# Shaping a nanobody against a VapC family toxin

A glutamate at the end of a helix lies in the midst of this binding site, with a hydrophobic patch to one side and a short loop to another. It belongs to the target, a VapC family toxin of a type II toxin-antitoxin system from Synechococcus elongatus. All structures and binding effects described here were computed, and none was measured.

Target sequence: MIQLLIDTHILVWYLQADHHLDAKTAELLEDTRYDLNVSIVSIWEMAIKSGLGKLSLTIEFKDLKDLLGRLSIAVLPVEFEDIHEYLNLPFFNDHRDPFDRMLIAQSMRRSLRIVSNDSSFDLYNVDRIWI

Starting nanobody: QVQLVESGGGLVQAGGSLRLSCAASGFTPDILAVHWYRQAPGKEREWVAAIGFLVSLIHYADSVKGRFTISRDNAKNTVYLQMNSLKPEDTAVYYCNVKAVGENGGRVSYWGQGTQVTVSA

A model of the two together, with the target as the first chain:
């Protein structure tokens, strides 16, 4: 089973039926050949943005865990080995988001393919899928 | 036991309309989404449209946007594909594919047997 790691904003678009999520990406996320994963740091990023008023979630945050479970989307913890990989990531352009850096680290350490429209991930040795 | 029955196919002239149905029964626990696929003779199966059950996503392939409409009737556990302005290129066997979560928590899919759509010039 191929393992996918879903980028934070792709996850938000999927959960909220946002029109920015194109049809091929939606089909990919519903393809049963893949196991879907999201990082706990993406959940944390969503909480921060929601608390700052920069993200309006259509679902109550308290219900998010149950929704992810019903969608068969696993939530990956941050492990010490993920942090070690994170520490070794090179910096490009000095404005690299720490949440994105953790997603890259987890993708590399856990051999996950990452679903993201952000081509800056291609600076790293990650297998990025964008259709 | 899970069962999928497609219906509504047939022969229609170009410019005409058909409405396909996918009736699903025996699904526990959750249906995630229902997809329509089509396959013309000698060609690979092609994705057509999808409707989400837990998240309200509706998507269409570019080739059918504006002509096809996917919908569902929760009371009957049935998904419909309304096909308008049909073209000979739409000729294919149309398959309903239900994406669900199995009892083990894993993602699974189920296919119907298909319904033939033939569009004459």
């Amino acid at each position: 089973m191929i393992q996918l790691l879903i980028d934070t904003h792709i996850l938000v678009w999927y959960l909220q039926a946002d029109h920015h999520l194109d049809a091929k990406t939606a089909e990919l996320l519903e393809d049963t050949r893949y196991d879907l994963n999201v990082s706990i740091v993406s959940i944390w990023e969503m909480a921060i943005k929601s608390g700052l008023g920069k993200l309006s979630l259509t679902i109550e945050f308290k219900d998010l865990k149950d929704l992810l479970g019903r969608l068969s989307i696993a939530v990956l913890p941050v492990e010490f080995e993920d942090i070690h990989e994170y520490l070794n990531l090179p910096f490009f352009n000095d404005h690299r988001d720490p949440f994105d850096r953790m997603l890259i680290a987890q993708s590399m350490r856990r051999s996950l393919r990452i679903v993201s429209n952000d081509s800056s991930f291609d600076l790293y040795n990650v297998d990025r899928i964008w259709i | 036991q899970v069962q999928l029955v497609e219906s509504g196919g047939g022969l229609v002239q170009a410019g005409g309309s058909l409405r396909l149905s996918c009736a699903a029964s025996g699904f526990t626990p959750d249906i995630l989404a229902v997809h329509w696929y089509r396959q013309a003779p000698g060609k690979e199966r092609e994705w057509v449209a999808a409707i989400g059950f837990l998240v309200s996503l509706i998507h269409y392939a570019d080739s059918v946007k504006g002509r096809f409409t996917i919908s569902r009737d929760n009371a009957k556990n049935t998904v419909y594909l309304q096909m308008n302005s049909l073209k000979p290129e739409d000729t294919a066997v149309y398959y309903c594919n239900v994406k669900a979560v199995g009892e083990n928590g894993g993602r699974v899919s189920y296919w119907g047997q298909g319904t033939q759509v033939t569009v004459s010039a």

Residues are numbered sequentially along each chain, not by an antibody convention. Target residues are always identified as such, and all others belong to the nanobody.

In the starting model, CDR2 covered the hydrophobic patch, which included target Tyr14, Leu15 and Leu71. Asp30 of CDR1 formed a salt bridge with target Arg70, and His35 hydrogen-bonded to the glutamate, target Glu30. CDR3 lay against target Thr32 and Ser72. Each design was made from, and compared with, the best one so far, called the baseline.

## The edge of CDR3 and the hydrophobic patch

With Gly105Arg in place, predicted binding rose. This CDR3 position hydrogen-bonded to target Ser72 through its backbone both before and after the edit, so the contacts did not explain the gain. Arginine may have steadied the loop by restricting a backbone that glycine left flexible. The design became the baseline.

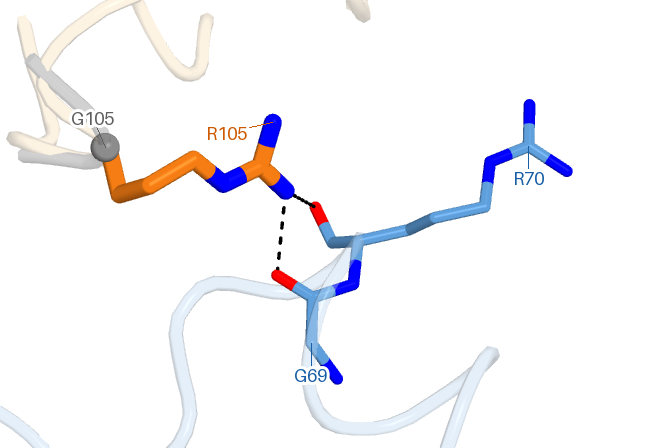
Gly105Arg near target Gly69 and Arg70, with the old side chain in gray, the new one in orange and target residues in blue. Each close-up shows one of several predicted models, with close polar atoms joined by dashes; the text counts only contacts that most of the models share.

In the model, Leu32Ile, Val55Tyr, Arg105Lys and Ser109Glu together appeared to leave the nanobody much worse at binding. In CDR1, Leu32 had rested against target Leu71, whereas isoleucine only grazed it and its surroundings. In CDR2, the bulky Tyr55 kept contact with target Leu15 but exchanged target Tyr14 for target Ile59 and Leu67. Contacts at positions 105 and 109 were unchanged, while His35 and Trp47 both lost touch with target Glu27. A poorer fit over the patch was a plausible cause, though no single edit could be blamed, and all were discarded.

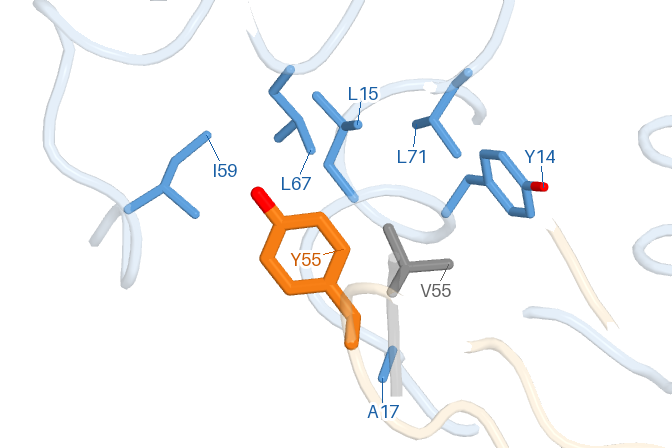
Val55Tyr among target Tyr14, Leu15, Ile59 and Leu67.

As a variant of the baseline, Ser56Gly was predicted to be a far weaker binder. Ser56 of CDR2 had only brushed target Ala17, yet with glycine the nanobody could not be placed reliably on the target. So light a contact could hardly account for this, which suggested that serine helped to hold the loop in shape. It was retained.

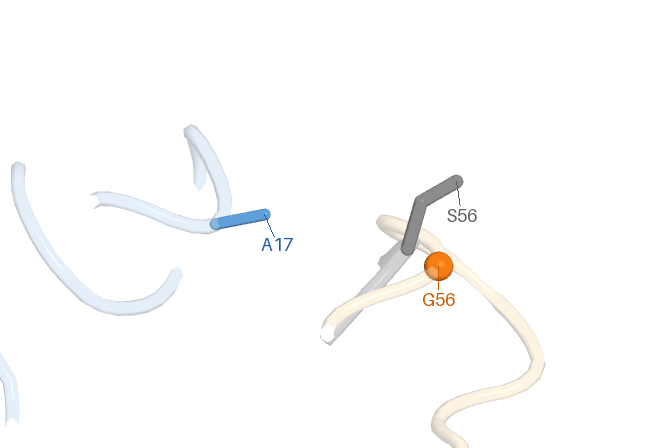
Ser56Gly beside target Ala17, with the variant laid onto the earlier pose.

Predicted affinity for the Leu54Met variant went down. Both side chains at this CDR2 position lay against target Arg70 and Leu71, so the contacts offered no clear reason. The compact, branched leucine may have fitted that surface better than the more flexible methionine, and it stayed.

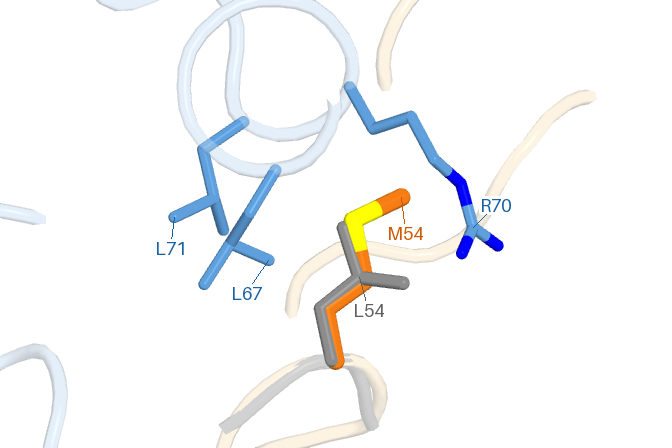
Leu54Met beside target Leu67, Arg70 and Leu71.

In the variant combining Asp30Glu, Val55Ser, Leu57Val and Val101Ile, the modelled interaction was greatly weakened. The edits lengthened the salt-bridge partner of target Arg70, reduced the side chains covering target Tyr14, Leu15 and Ala17, and enlarged the CDR3 residue against target Ser72. No dependable complex emerged, so their effects could not be separated, and none was kept.

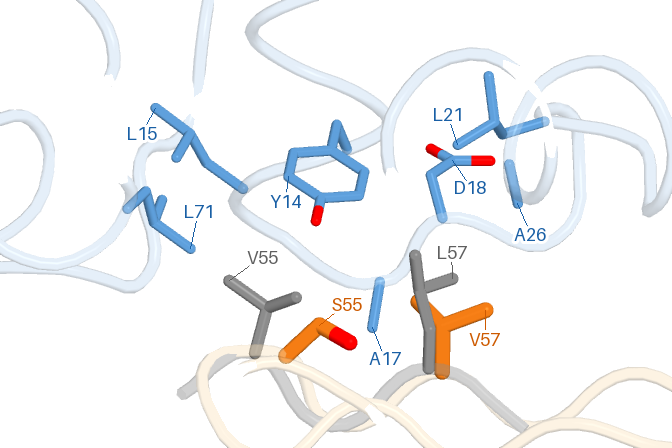
Leu57Val and Val55Ser near target Tyr14, Leu15, Ala17 and Leu21, with the variant laid onto the earlier pose.

## Around target Glu30 and its adjoining loop

With Ser109Glu alone in place, computed binding improved. Serine at this CDR3 position had scarcely reached target Thr32, while the longer glutamate settled against it. Nearby, Arg107 gave up its packing against target Ser72 but gained hydrogen bonds to the backbone of target Leu71 and Ser72, along with a contact to target Asp31. Trp47 lost its contact with target Glu27. Glutamate may have helped both directly and by positioning Arg107, and it now seemed an unlikely cause of the loss in the earlier combination. This design became the baseline.

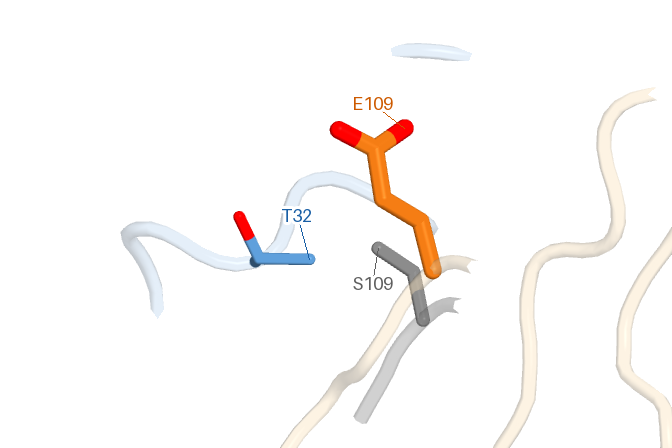
Ser109Glu beside target Thr32.

In the model, Leu57Tyr appeared to leave the nanobody about as good at binding as before. Leucine at this CDR2 position had covered target Ala17 and Leu21. Tyrosine instead lay against target Ala26 and hydrogen-bonded to target Glu30, which Leu32 now also touched, but His59 lost its hydrogen bond to the backbone of target Ala23. Gains and losses seemed to cancel, and the baseline was unchanged.

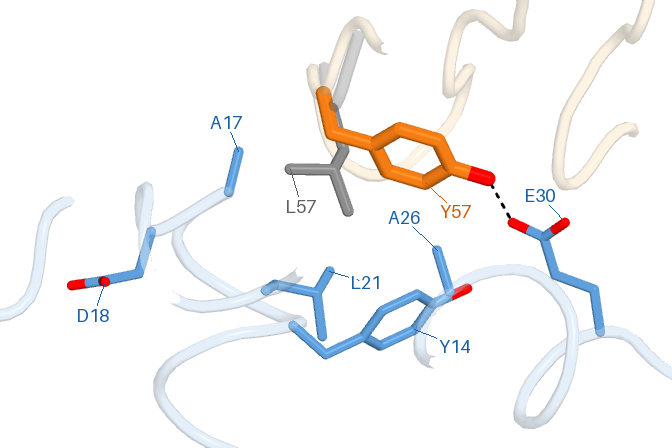
Leu57Tyr among target Ala17, Leu21, Ala26 and Glu30.

As a variant of the baseline, Leu32Lys was expected to bind far more weakly. Leucine had made a hydrophobic contact with target Leu71, and lysine yielded no trustworthy pose. A positive charge was probably costly against that nonpolar side chain and close to target Arg70, even with target Glu30 nearby. Leucine was kept.

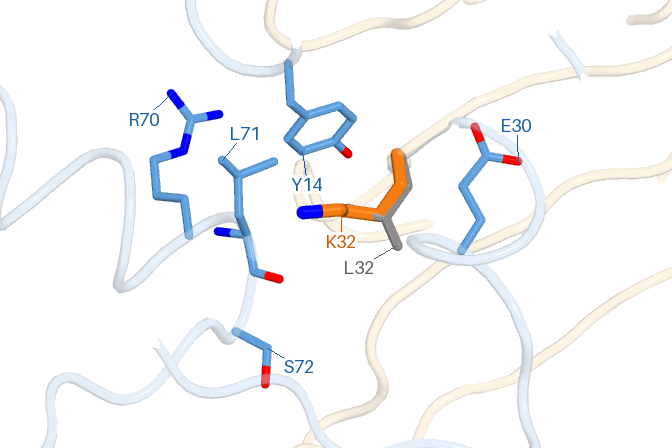
Leu32Lys near target Glu30, Arg70 and Leu71, with the variant laid onto the earlier pose.

Predicted affinity for the Arg107Asn variant fell steeply. This CDR3 arginine had hydrogen-bonded to the backbone of target Leu29, Leu71 and Ser72 while lying against target Glu30, Asp31, Thr32 and Leu36. With asparagine, the model found no convincing placement. A short, neutral amide presumably could neither bridge these separate stretches of backbone nor complement the acidic residues beside them. Arginine remained.

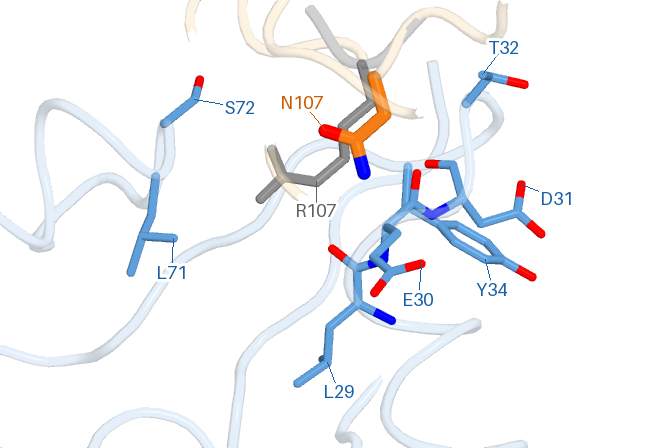
Arg107Asn near target Leu29, Glu30, Asp31, Leu71 and Ser72, with the variant laid onto the earlier pose.

In the Ala33Ser variant, the predicted interaction was weakened. Alanine at this CDR1 position had rested against target Glu30, and serine formed a hydrogen bond to it, but the bond from His35 to the same glutamate disappeared. One donor seemed simply to replace another, which in this setting may not have repaid the cost of burying a hydroxyl. The edit was not adopted.

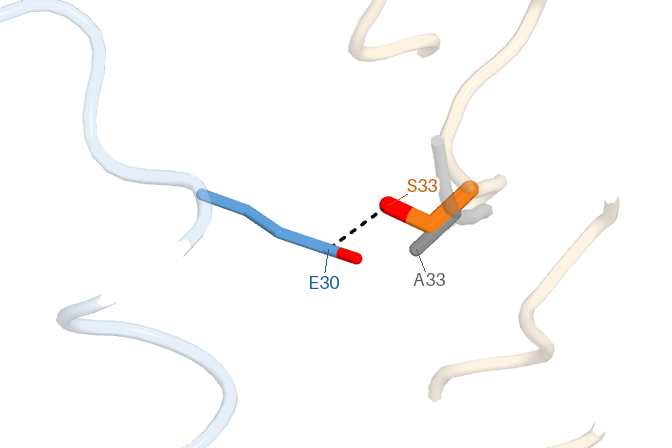
Ala33Ser beside target Glu30.

With Val108Asn in place, modelled binding dropped sharply. Valine had only skimmed target Thr32, and asparagine made no consistent contact, but the nanobody as a whole took up a different pose. Valine may therefore have supported the conformation of CDR3 between Arg107 and Glu109, and it was retained.

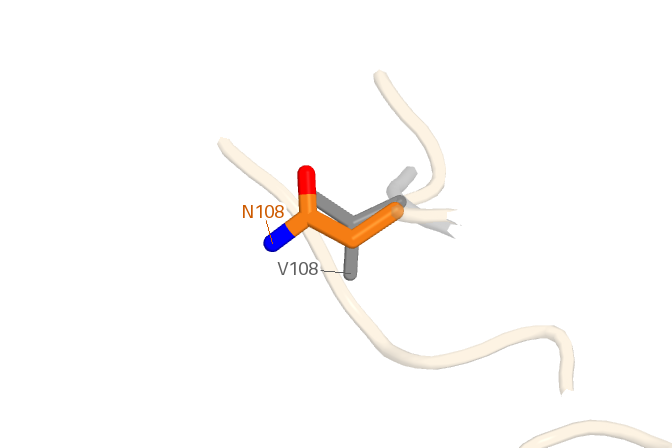
Val108Asn, with the old binder laid onto the new pose and no target residue close enough to be drawn.

## CDR2 and the neighbouring loops

In the model, Leu57Val on its own appeared to leave the nanobody much worse at binding. The shorter side chain still touched target Ala17 but no longer reached target Leu21. His59 also lost its bond to the backbone of target Ala23, and Arg107 lost both its contact with target Asp31 and its bond to the backbone of target Ser72. Since tyrosine had been tolerated, the position seemed to need a side chain with enough reach. The baseline stood.

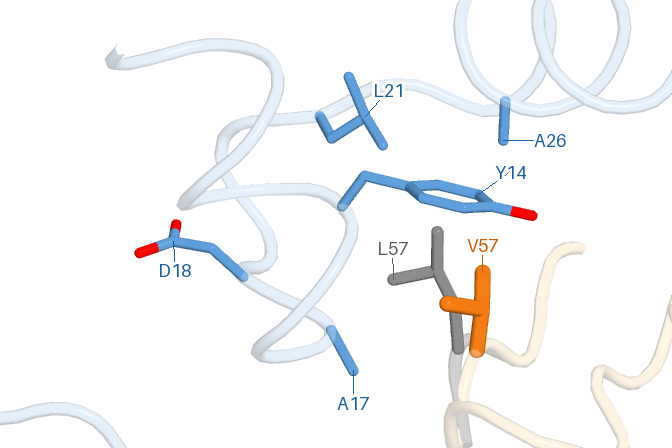
Leu57Val near target Tyr14, Ala17 and Leu21.

As a variant of the baseline, the design with Asp30Ser, Leu54Asp, Leu57Val and Arg107Pro was predicted to be a far weaker binder. It removed the charge paired with target Arg70, placed a carboxylate where leucine had met target Leu71, shortened position 57 again, and substituted proline, which cannot donate arginine's hydrogen bonds. No reliable pose was obtained. Any of these edits could have contributed, and all were dropped.

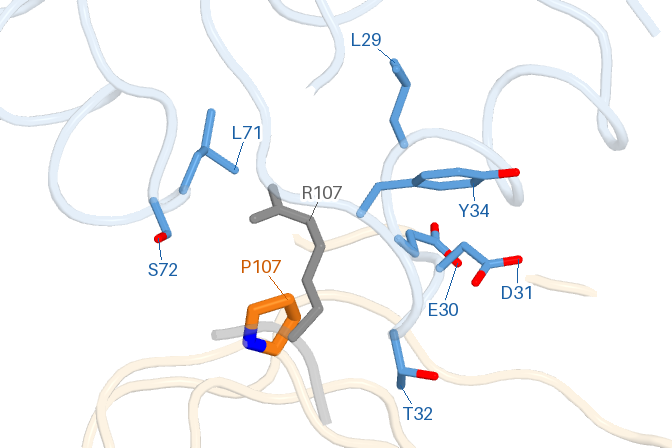
Arg107Pro near target Leu29, Glu30, Leu71 and Ser72, with the variant laid onto the earlier pose.

Predicted affinity for the variant carrying Ala33Ser, Phe53Asn, Val55Ser and Leu57Tyr went up. Ser33 and Tyr57 both hydrogen-bonded to target Glu30, and Leu32 came into contact with it. Tyr57 left target Ala17 and lay across target Leu21, Ala26 and Glu30. Ser55 gave up valine's contact with target Leu15, but stayed against target Tyr14 and bonded to its backbone. Position 53 in CDR2 had no lasting target contact with either side chain. His35 lost its bond to target Glu30, as did His59 to the backbone of target Ala23.

Singly, Ala33Ser had been unfavorable and Leu57Tyr neutral, and the other edits were never tried alone, so the credit belonged to the set. The smaller Ser55 may have let the loop settle so that tyrosine could reach both target Leu21 and Glu30. The whole set entered the baseline.

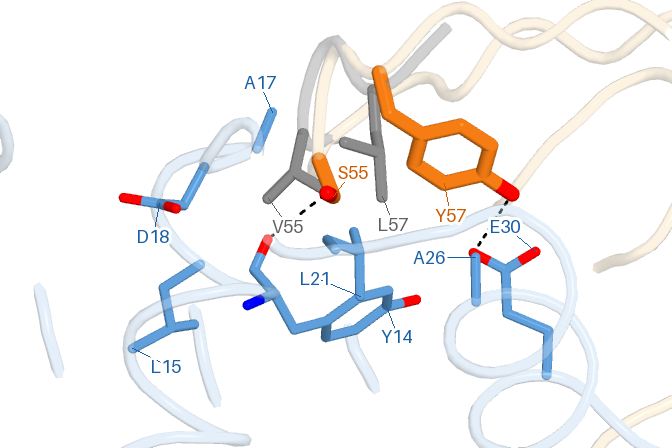
Leu57Tyr and Val55Ser among target Tyr14, Leu15, Leu21, Ala26 and Glu30.

In the Ser56Gly variant of this new baseline, the computed interaction was weakened. Serine and glycine both made only glancing contact with target Ala17, but the adjacent Ser55 lost its hydrogen bond to the backbone of target Tyr14. This again suggested that Ser56 served to shape the loop, and it was kept.

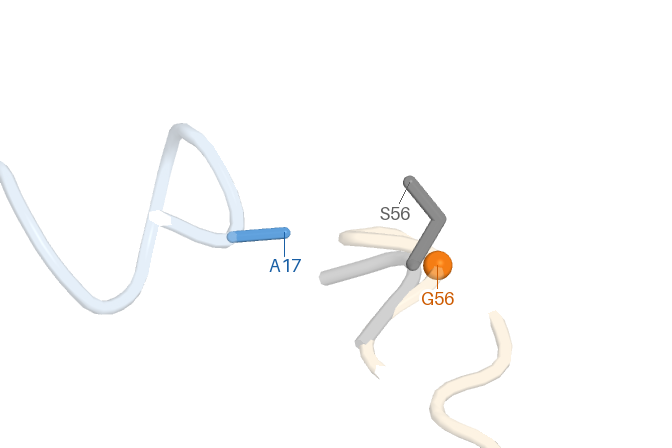
Ser56Gly beside target Ala17.

## The interface as a whole

The best design overall carried Ala33Ser, Phe53Asn, Val55Ser, Leu57Tyr, Gly105Arg and Ser109Glu. It was predicted to bind far better than the starting nanobody, and its interface was modelled with confidence.

Final sequence: QVQLVESGGGLVQAGGSLRLSCAASGFTPDILSVHWYRQAPGKEREWVAAIGNLSSYIHYADSVKGRFTISRDNAKNTVYLQMNSLKPEDTAVYYCNVKAVGENRGRVEYWGQGTQVTVSA

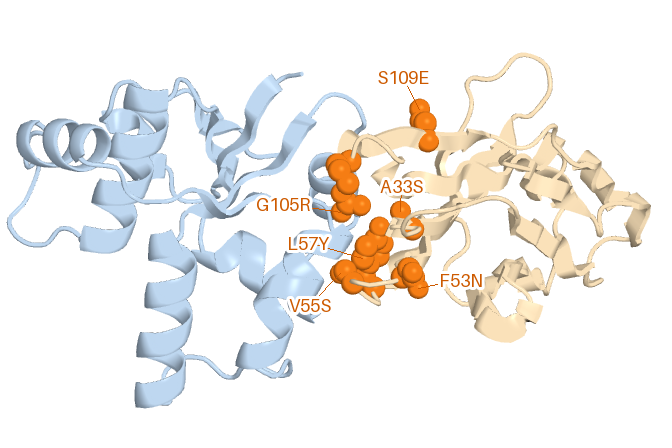
The final complex, with the target in pale blue, the nanobody in pale orange and the side chains that differ from the start as orange spheres.

In CDR3, the predictions favored arginine at 107, bridging the backbone of target Leu29, Leu71 and Ser72, and glutamate at 109 against target Thr32. They also favored arginine at 105, which in the final model bonded to the backbone of target Gly69. Over target Leu71 they favored leucines at 32 and 54. Asp30 kept its salt bridge to target Arg70, although it was never edited alone.

Around target Glu30 and Tyr14, the predictions favored the hydroxyl-bearing Ser33, Ser55 and Tyr57, but only as a group introduced with Asn53. They argued against a charge at 32, methionine at 54, and short side chains at 57 or 107. They also disfavored glycine at 56 and asparagine at 108, where serine and valine hardly met the target but probably held the binding loops in shape.